The starting design was a 124-residue nanobody, modelled with its CDR loops against a largely helical face of a phage protein from Lancefieldella. The target sequence may be only one domain of that protein.

Starting design: QVQLVESGGGLVQAGGSLRLSCAASRRSSIFYAMAWFRQAPGKEREFVAKINPDGSSTTYGDSVKGRFTISRDNAEYLVYLQMDSLKPEDTAVYYCAAELSFRDDDGTYRTYYWGQGTQVTVSS

Target: MADFTFEVDGTTYELLYAEKRVEMAETAMGNKSIISVFTAQPTLRETKTIFAYGIRESGQSAWVNPTQAIELAGKYLQEHGYAQMIEAVSDSLMKDCGFLFR

This is the structural model for those sequences.
Amino acid sequence: MADFTFEVDGTTYELLYAEKRVEMAETAMGNKSIISVFTAQPTLRETKTIFAYGIRESGQSAWVNPTQAIELAGKYLQEHGYAQMIEAVSDSLMKDCGFLFR
Amino acid sequence: QVQLVESGGGLVQAGGSLRLSCAASRRSSIFYAMAWFRQAPGKEREFVAKINPDGSSTTYGDSVKGRFTISRDNAEYLVYLQMDSLKPEDTAVYYCAAELSFRDDDGTYRTYYWGQGTQVTVSS
């Protein structure tokens, strides 16, 4: 499957989840597991947080810092809508870290 | 986009049983609540059953409660509907659905991705 990418202000970003990024997202949500968040119907904040912790600029090895990542997630949401955001998160998590959610 | 394929429908006599299966095309389906709906000729689509992503909670329509059981196998990306004590009024096309939902300050928003449906016919 092709990697998920999006553009903000001419810069291309991708979603990539390493195990540590998932753990950081869970901590940022008050130590909630991602599956429990989806089971309880996520809030907008929770969805943006999960999205943000997967953001990496295409061609870079480091993930975008949390403050910038949340802003990028907000811009993505504003341009593409919630349905696309949830699908992107869900597909990318299973592509990268499916073993964590069995 | 999650694609859903139902199977297991057919003809059965009243009082009999059937088990419907729904296969999801994507592993991300484990993050969705999954549901069954049905539609009899000339009627609106009716909610049958829903199961949350981790399987810990199920909900049933009043007309099927006690007779139908929804379950899921997240390792195989499958959802089942066990239908027991079938009645002629259960005759319908049964649809598997994946629920996309979220909450914001104004409320809860839901949309569904639908399968093609499978026919269940219960004869007297």

Both chains are numbered sequentially, with no antibody numbering scheme. All structures and effects on binding here were calculated, and only experiments could confirm them.

CDR1 lay on a mostly hydrophobic patch, with R27, I30 and F31 all against target M94, and S28 hydrogen-bonded to target D91. CDR2 met target F38 and T39. In CDR3, L100 and F102 rested on the helix carrying target Y82, A83 and I86, while S101 and R103 engaged the target loop around Q41, and Y113 hydrogen-bonded to target E87. Each trial made one substitution in the template, meaning the best design up to that point.

Trial 1 was R103P in CDR3. The arginine had packed on target Q41 and hydrogen-bonded to its backbone, while its own backbone paired with those of target P42 and L44. Predicted affinity decreased sharply, and the variant could not be placed reliably on the target. Proline lacks both the long charged side chain and the backbone NH, and either loss may have mattered.

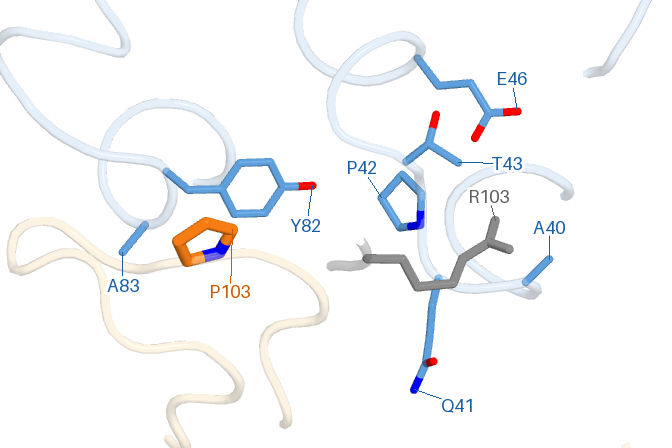
R103P laid onto the earlier design's pose near target Q41, P42 and T43, with the old side chain gray, the new one orange and target residues blue. Throughout, dashed lines are the polar contacts of just the one model drawn; only those that persist from model to model count as bonds in the text.

Trial 2, F31V, changed the CDR1 ring that sat among target I35, F38, S90, L93, M94 and F101. The substitution was predicted to be very harmful. No convincing binding mode emerged, probably because valine, though hydrophobic, is too short to span this patch.

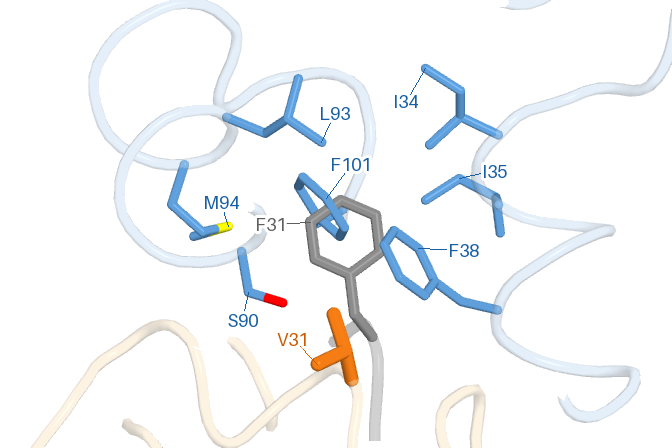
F31V among target I35, F38, L93, M94 and F101.

Trial 3 tested R103M, again replacing the arginine that lay along target Q41, P42 and L44. This variant underperformed badly in silico, and its position on the target was uncertain. Methionine retains a backbone NH and much of arginine's length, so the two substitutions together suggested a need for the charged, hydrogen-bonding guanidinium group.

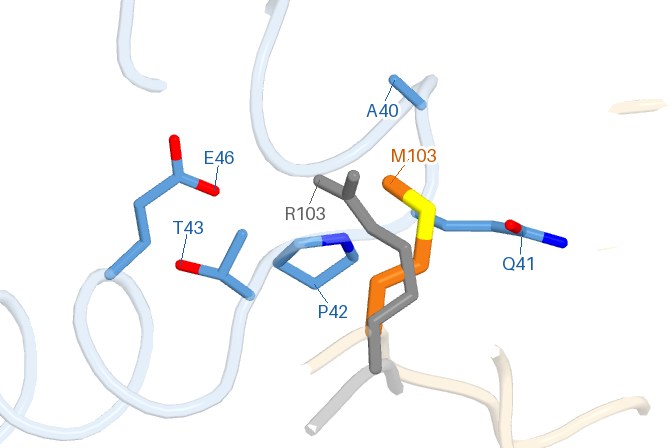
R103M beside target Q41, P42, T43 and E46.

In trial 4, F31Y added a hydroxyl to the ring that packed on target F38, L93, M94 and their neighbors. It was predicted to diminish binding greatly. With no dependable model of the complex, the cause could only be inferred: a polar tip may be costly to accommodate among nonpolar side chains.

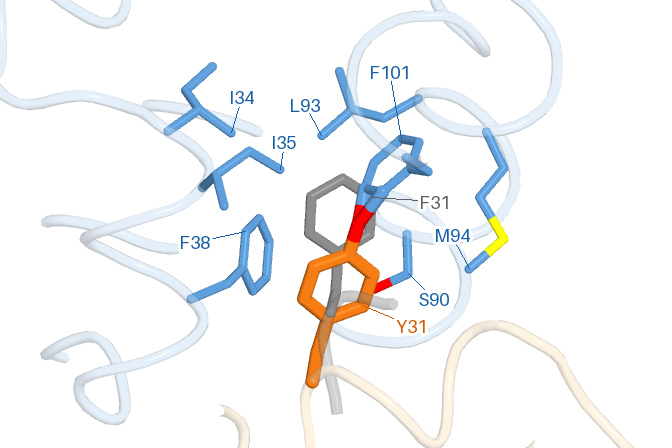
F31Y with target I35, F38, L93, M94 and F101.

Trial 5 made S56G in CDR2, where the serine only grazed target T39. Predicted affinity decreased, and the model did not settle on a clear arrangement. So light a contact hardly explained this, although glycine may have loosened the loop.

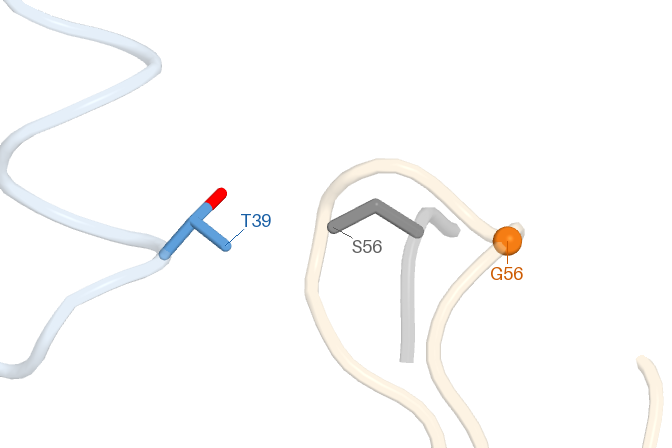
S56G near target T39.

Trial 6, E99D, shortened an acidic CDR3 residue that had no consistent contact with the target. The variant outperformed the template in silico. D99 made no lasting contact either, but elsewhere the backbone of binder V2 gained a hydrogen bond to target E87, and binder Y32 now packed on and hydrogen-bonded to target S90. The effect was probably indirect, with the shorter side chain letting nearby parts of the binder seat differently. E99D was carried forward into the template.

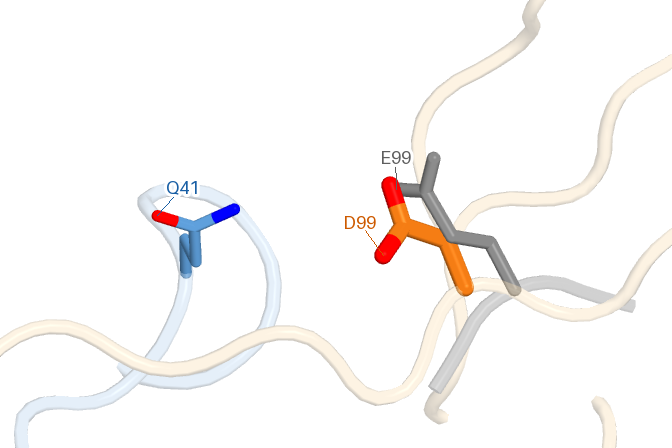
E99D near target Q41.

In trial 7, Y113F removed the hydroxyl from a CDR3 tyrosine that packed on target E87 and hydrogen-bonded to it. The change was predicted to be harmless but brought no gain, so the template kept its tyrosine. The phenylalanine packed on target A83 and E87. Either the hydrogen bond was worth little, as is common near solvent, or the added packing made up for it.

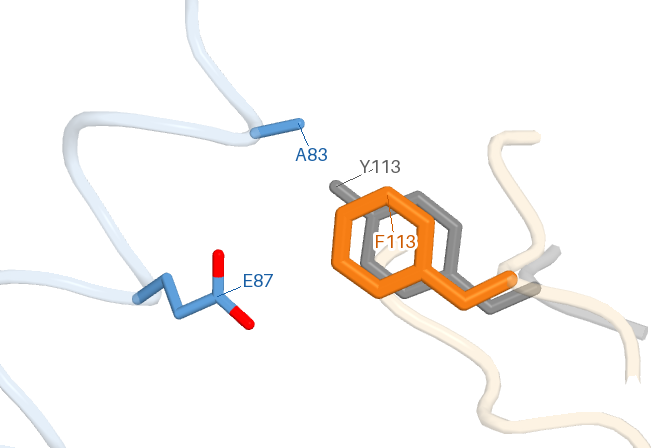
Y113F against target A83 and E87.

Trial 8 was D54G, at a CDR2 position that only brushed target T39 in this template. A steep decrease in predicted affinity followed, with no trustworthy placement of the binder. Direct contacts did not account for it. Aspartate often stabilizes turns, so this may have been another case of glycine unsettling CDR2.

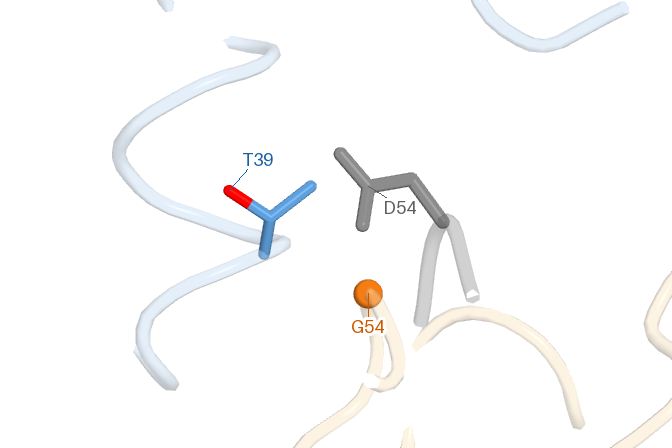
D54G beside target T39.

Trial 9 introduced Y32M in CDR1, replacing the tyrosine that packed on and hydrogen-bonded to target S90. It was predicted to be strongly harmful. The methionine had no persistent contact with the target, and binder Y113 also stopped packing on target E87. A rigid ring with a polar tip seemed to suit this spot better than a flexible nonpolar chain, and it may have braced its neighbors too.

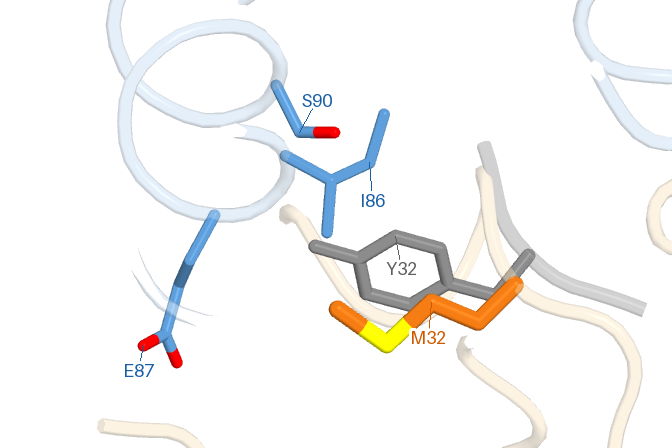
Y32M near target I86, E87 and S90.

In trial 10, R27S shortened the CDR1 residue lying on target M94. Predicted affinity was essentially unchanged, and the template stayed as it was. The serine made only glancing contact with M94, which suggested that the arginine's packing and charge contributed little.

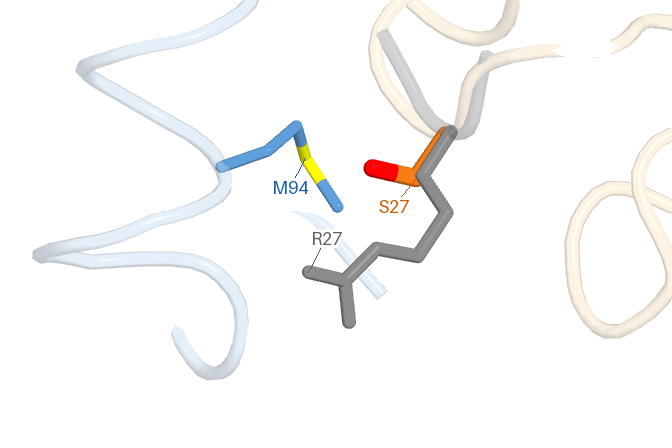
R27S beside target M94.

Trial 11 moved one position along to R26N. This arginine had packed on target D91 and formed a salt bridge with it. The variant underperformed in silico. Asparagine hardly reached D91, and a new backbone hydrogen bond from binder Q1 to target E87 did not make up the difference. The likely cost was the salt bridge, which a short, neutral amide cannot form.

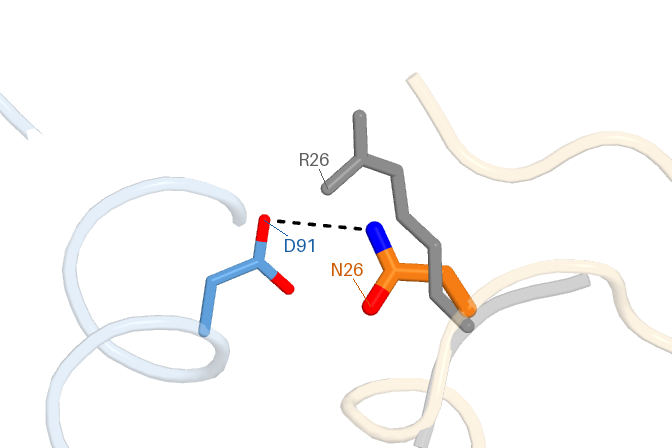
R26N facing target D91.

Trial 12, F102P, replaced the CDR3 ring that packed on target L44 and Y82. It was predicted to boost binding greatly. Proline kept both contacts and added target T43. The backbone of binder D99 gained a hydrogen bond to target Q41, binder D54 packed on target T39, and binder L100 traded target A83 for E87. The hydrogen bonds from binder Y32 to target S90 and from the R103 backbone to target L44 were lost. Proline restricts backbone rotation, and it plausibly held CDR3 in a shape that fitted the target loop. F102P joined E99D in the template.

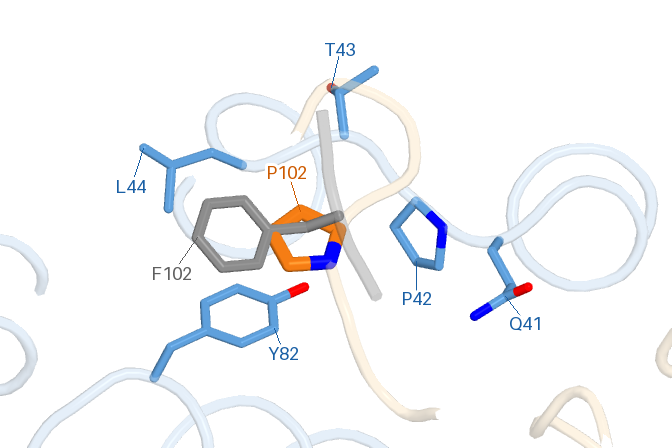
F102P with target Q41, T43, L44 and Y82.

Trial 13 tried R27K, exchanging the arginine on target M94 for another positive residue. The variant performed about as well as the template in silico and was not adopted. Lysine made only slight contact with M94. As with serine, weakening that contact had no evident cost, so the position appeared permissive.

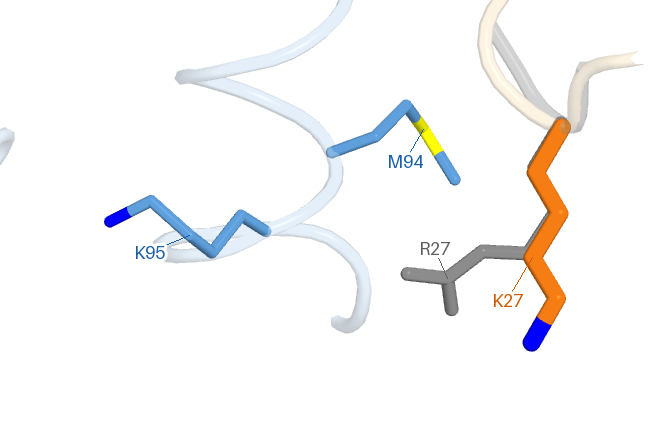
R27K near target M94 and K95.

Trial 14 made P102V, where the proline rested on target T43, L44 and Y82. Predicted affinity decreased. Valine packed on target L44, Y82 and I86 but not T43, and binder D99 and S101 lost their backbone hydrogen bonds to target Q41. The bonds from binder Y32 to target S90 and from binder R103 to target L44 returned, and binder Q1 met target E87, without offsetting the loss. Since phenylalanine and valine are both hydrophobic, proline's advantage probably came from how it shaped the backbone.

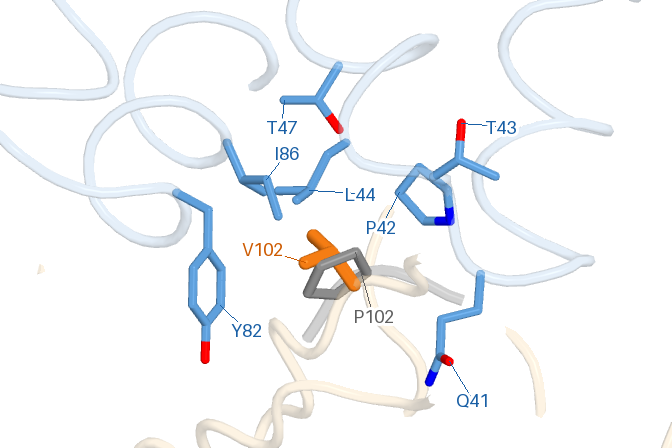
P102V among target Q41, T43, L44, Y82 and I86.

In trial 15, F31W enlarged the CDR1 ring, which in this template touched target F38, S90, M94 and F101. The substitution was predicted to be harmful. Tryptophan retained F38, M94 and F101 and reached target I34, but lost S90. The patch apparently admitted a larger ring, though with a poorer fit.

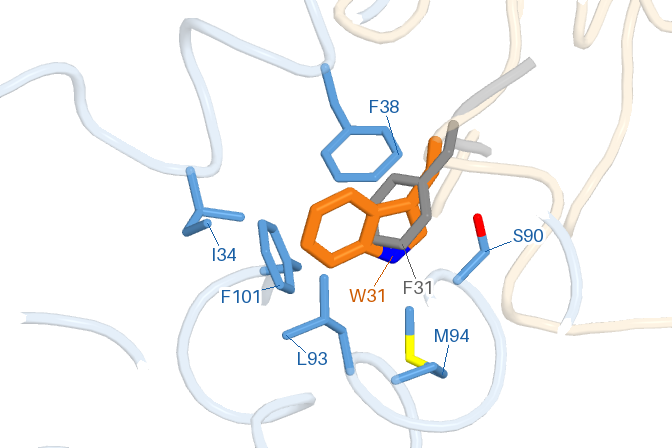
F31W among target I34, F38, S90, M94 and F101.

Trial 16 was Y109S, at a CDR3 tyrosine packed on target L44 and Y82. This was predicted to diminish binding. Serine made no sustained contact, and the packing on target A83 passed from binder T111 to L100. The ring had probably helped cover the same hydrophobic surface as binder P102, which a small polar side chain could not do.

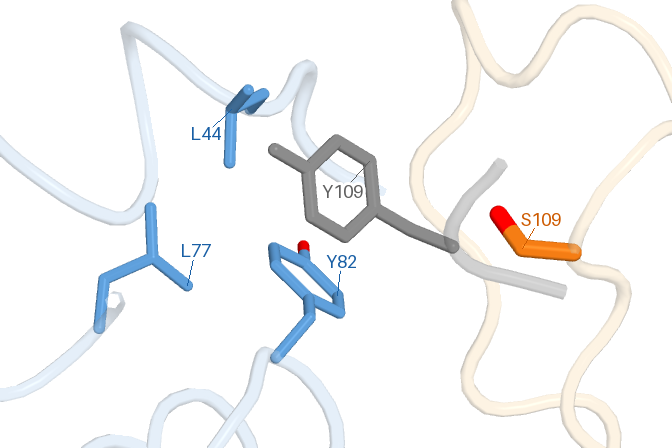
Y109S near target L44, L77 and Y82.

Trial 17 repeated F31Y, now alongside E99D and F102P, with the phenylalanine resting on target F38, S90, M94 and F101. The variant underperformed in silico, though less severely than in the starting design. This time the complex could be modelled: tyrosine kept those contacts, added target L93 and hydrogen-bonded to the backbone of target M94. However, binder D99 lost its backbone hydrogen bond to target Q41, and binder R103 lost its packing on target A40. Accommodating the hydroxyl may have shifted the binder at the expense of CDR3, so extra local contacts did not mean a better design.

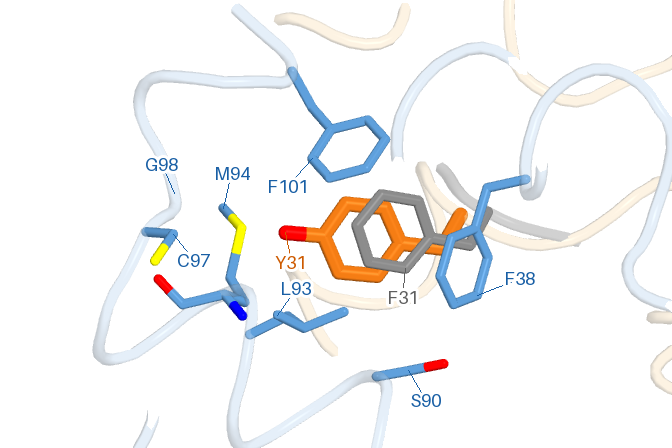
F31Y with target F38, S90, L93, M94 and F101.

The best design overall came from trial 12 and carried E99D and F102P. It far outperformed the starting design in silico, and its interface was modelled with confidence.

Final design: QVQLVESGGGLVQAGGSLRLSCAASRRSSIFYAMAWFRQAPGKEREFVAKINPDGSSTTYGDSVKGRFTISRDNAEYLVYLQMDSLKPEDTAVYYCAADLSPRDDDGTYRTYYWGQGTQVTVSS

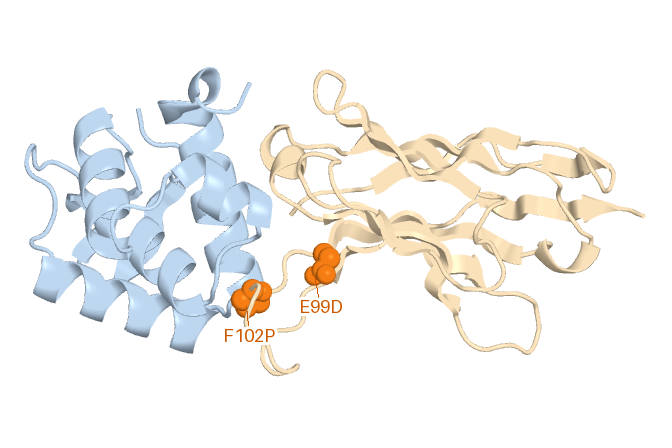
The whole final complex, with the target pale blue, the binder pale orange and the side chains changed from the start as orange spheres.

Against this target, the predictions favored a CDR1 that filled the hydrophobic patch at target F38, M94 and F101 with phenylalanine at binder position 31, where smaller, larger and hydroxylated replacements all fared worse. Nearby they favored tyrosine at 32 against target S90, and arginine at 26 to pair with target D91.

In CDR3 they favored the shorter acid, aspartate, at 99, proline at 102, and the large ring of Y109 beside it on target L44 and Y82. Arginine was preferred at 103, where in the final model it hydrogen-bonded to the target backbone at Q41 and P42 and formed a salt bridge with target E46, despite lying near the like-charged target K32. Binder position 27 tolerated serine or lysine, and 113 tolerated phenylalanine. The changes to avoid, by these predictions, were removing the charge at 26 or 103, giving up the rings at 31, 32, 102 or 109 without regard to loop shape and packing, and placing glycine at 54 or 56, even though those CDR2 residues touched the target only lightly.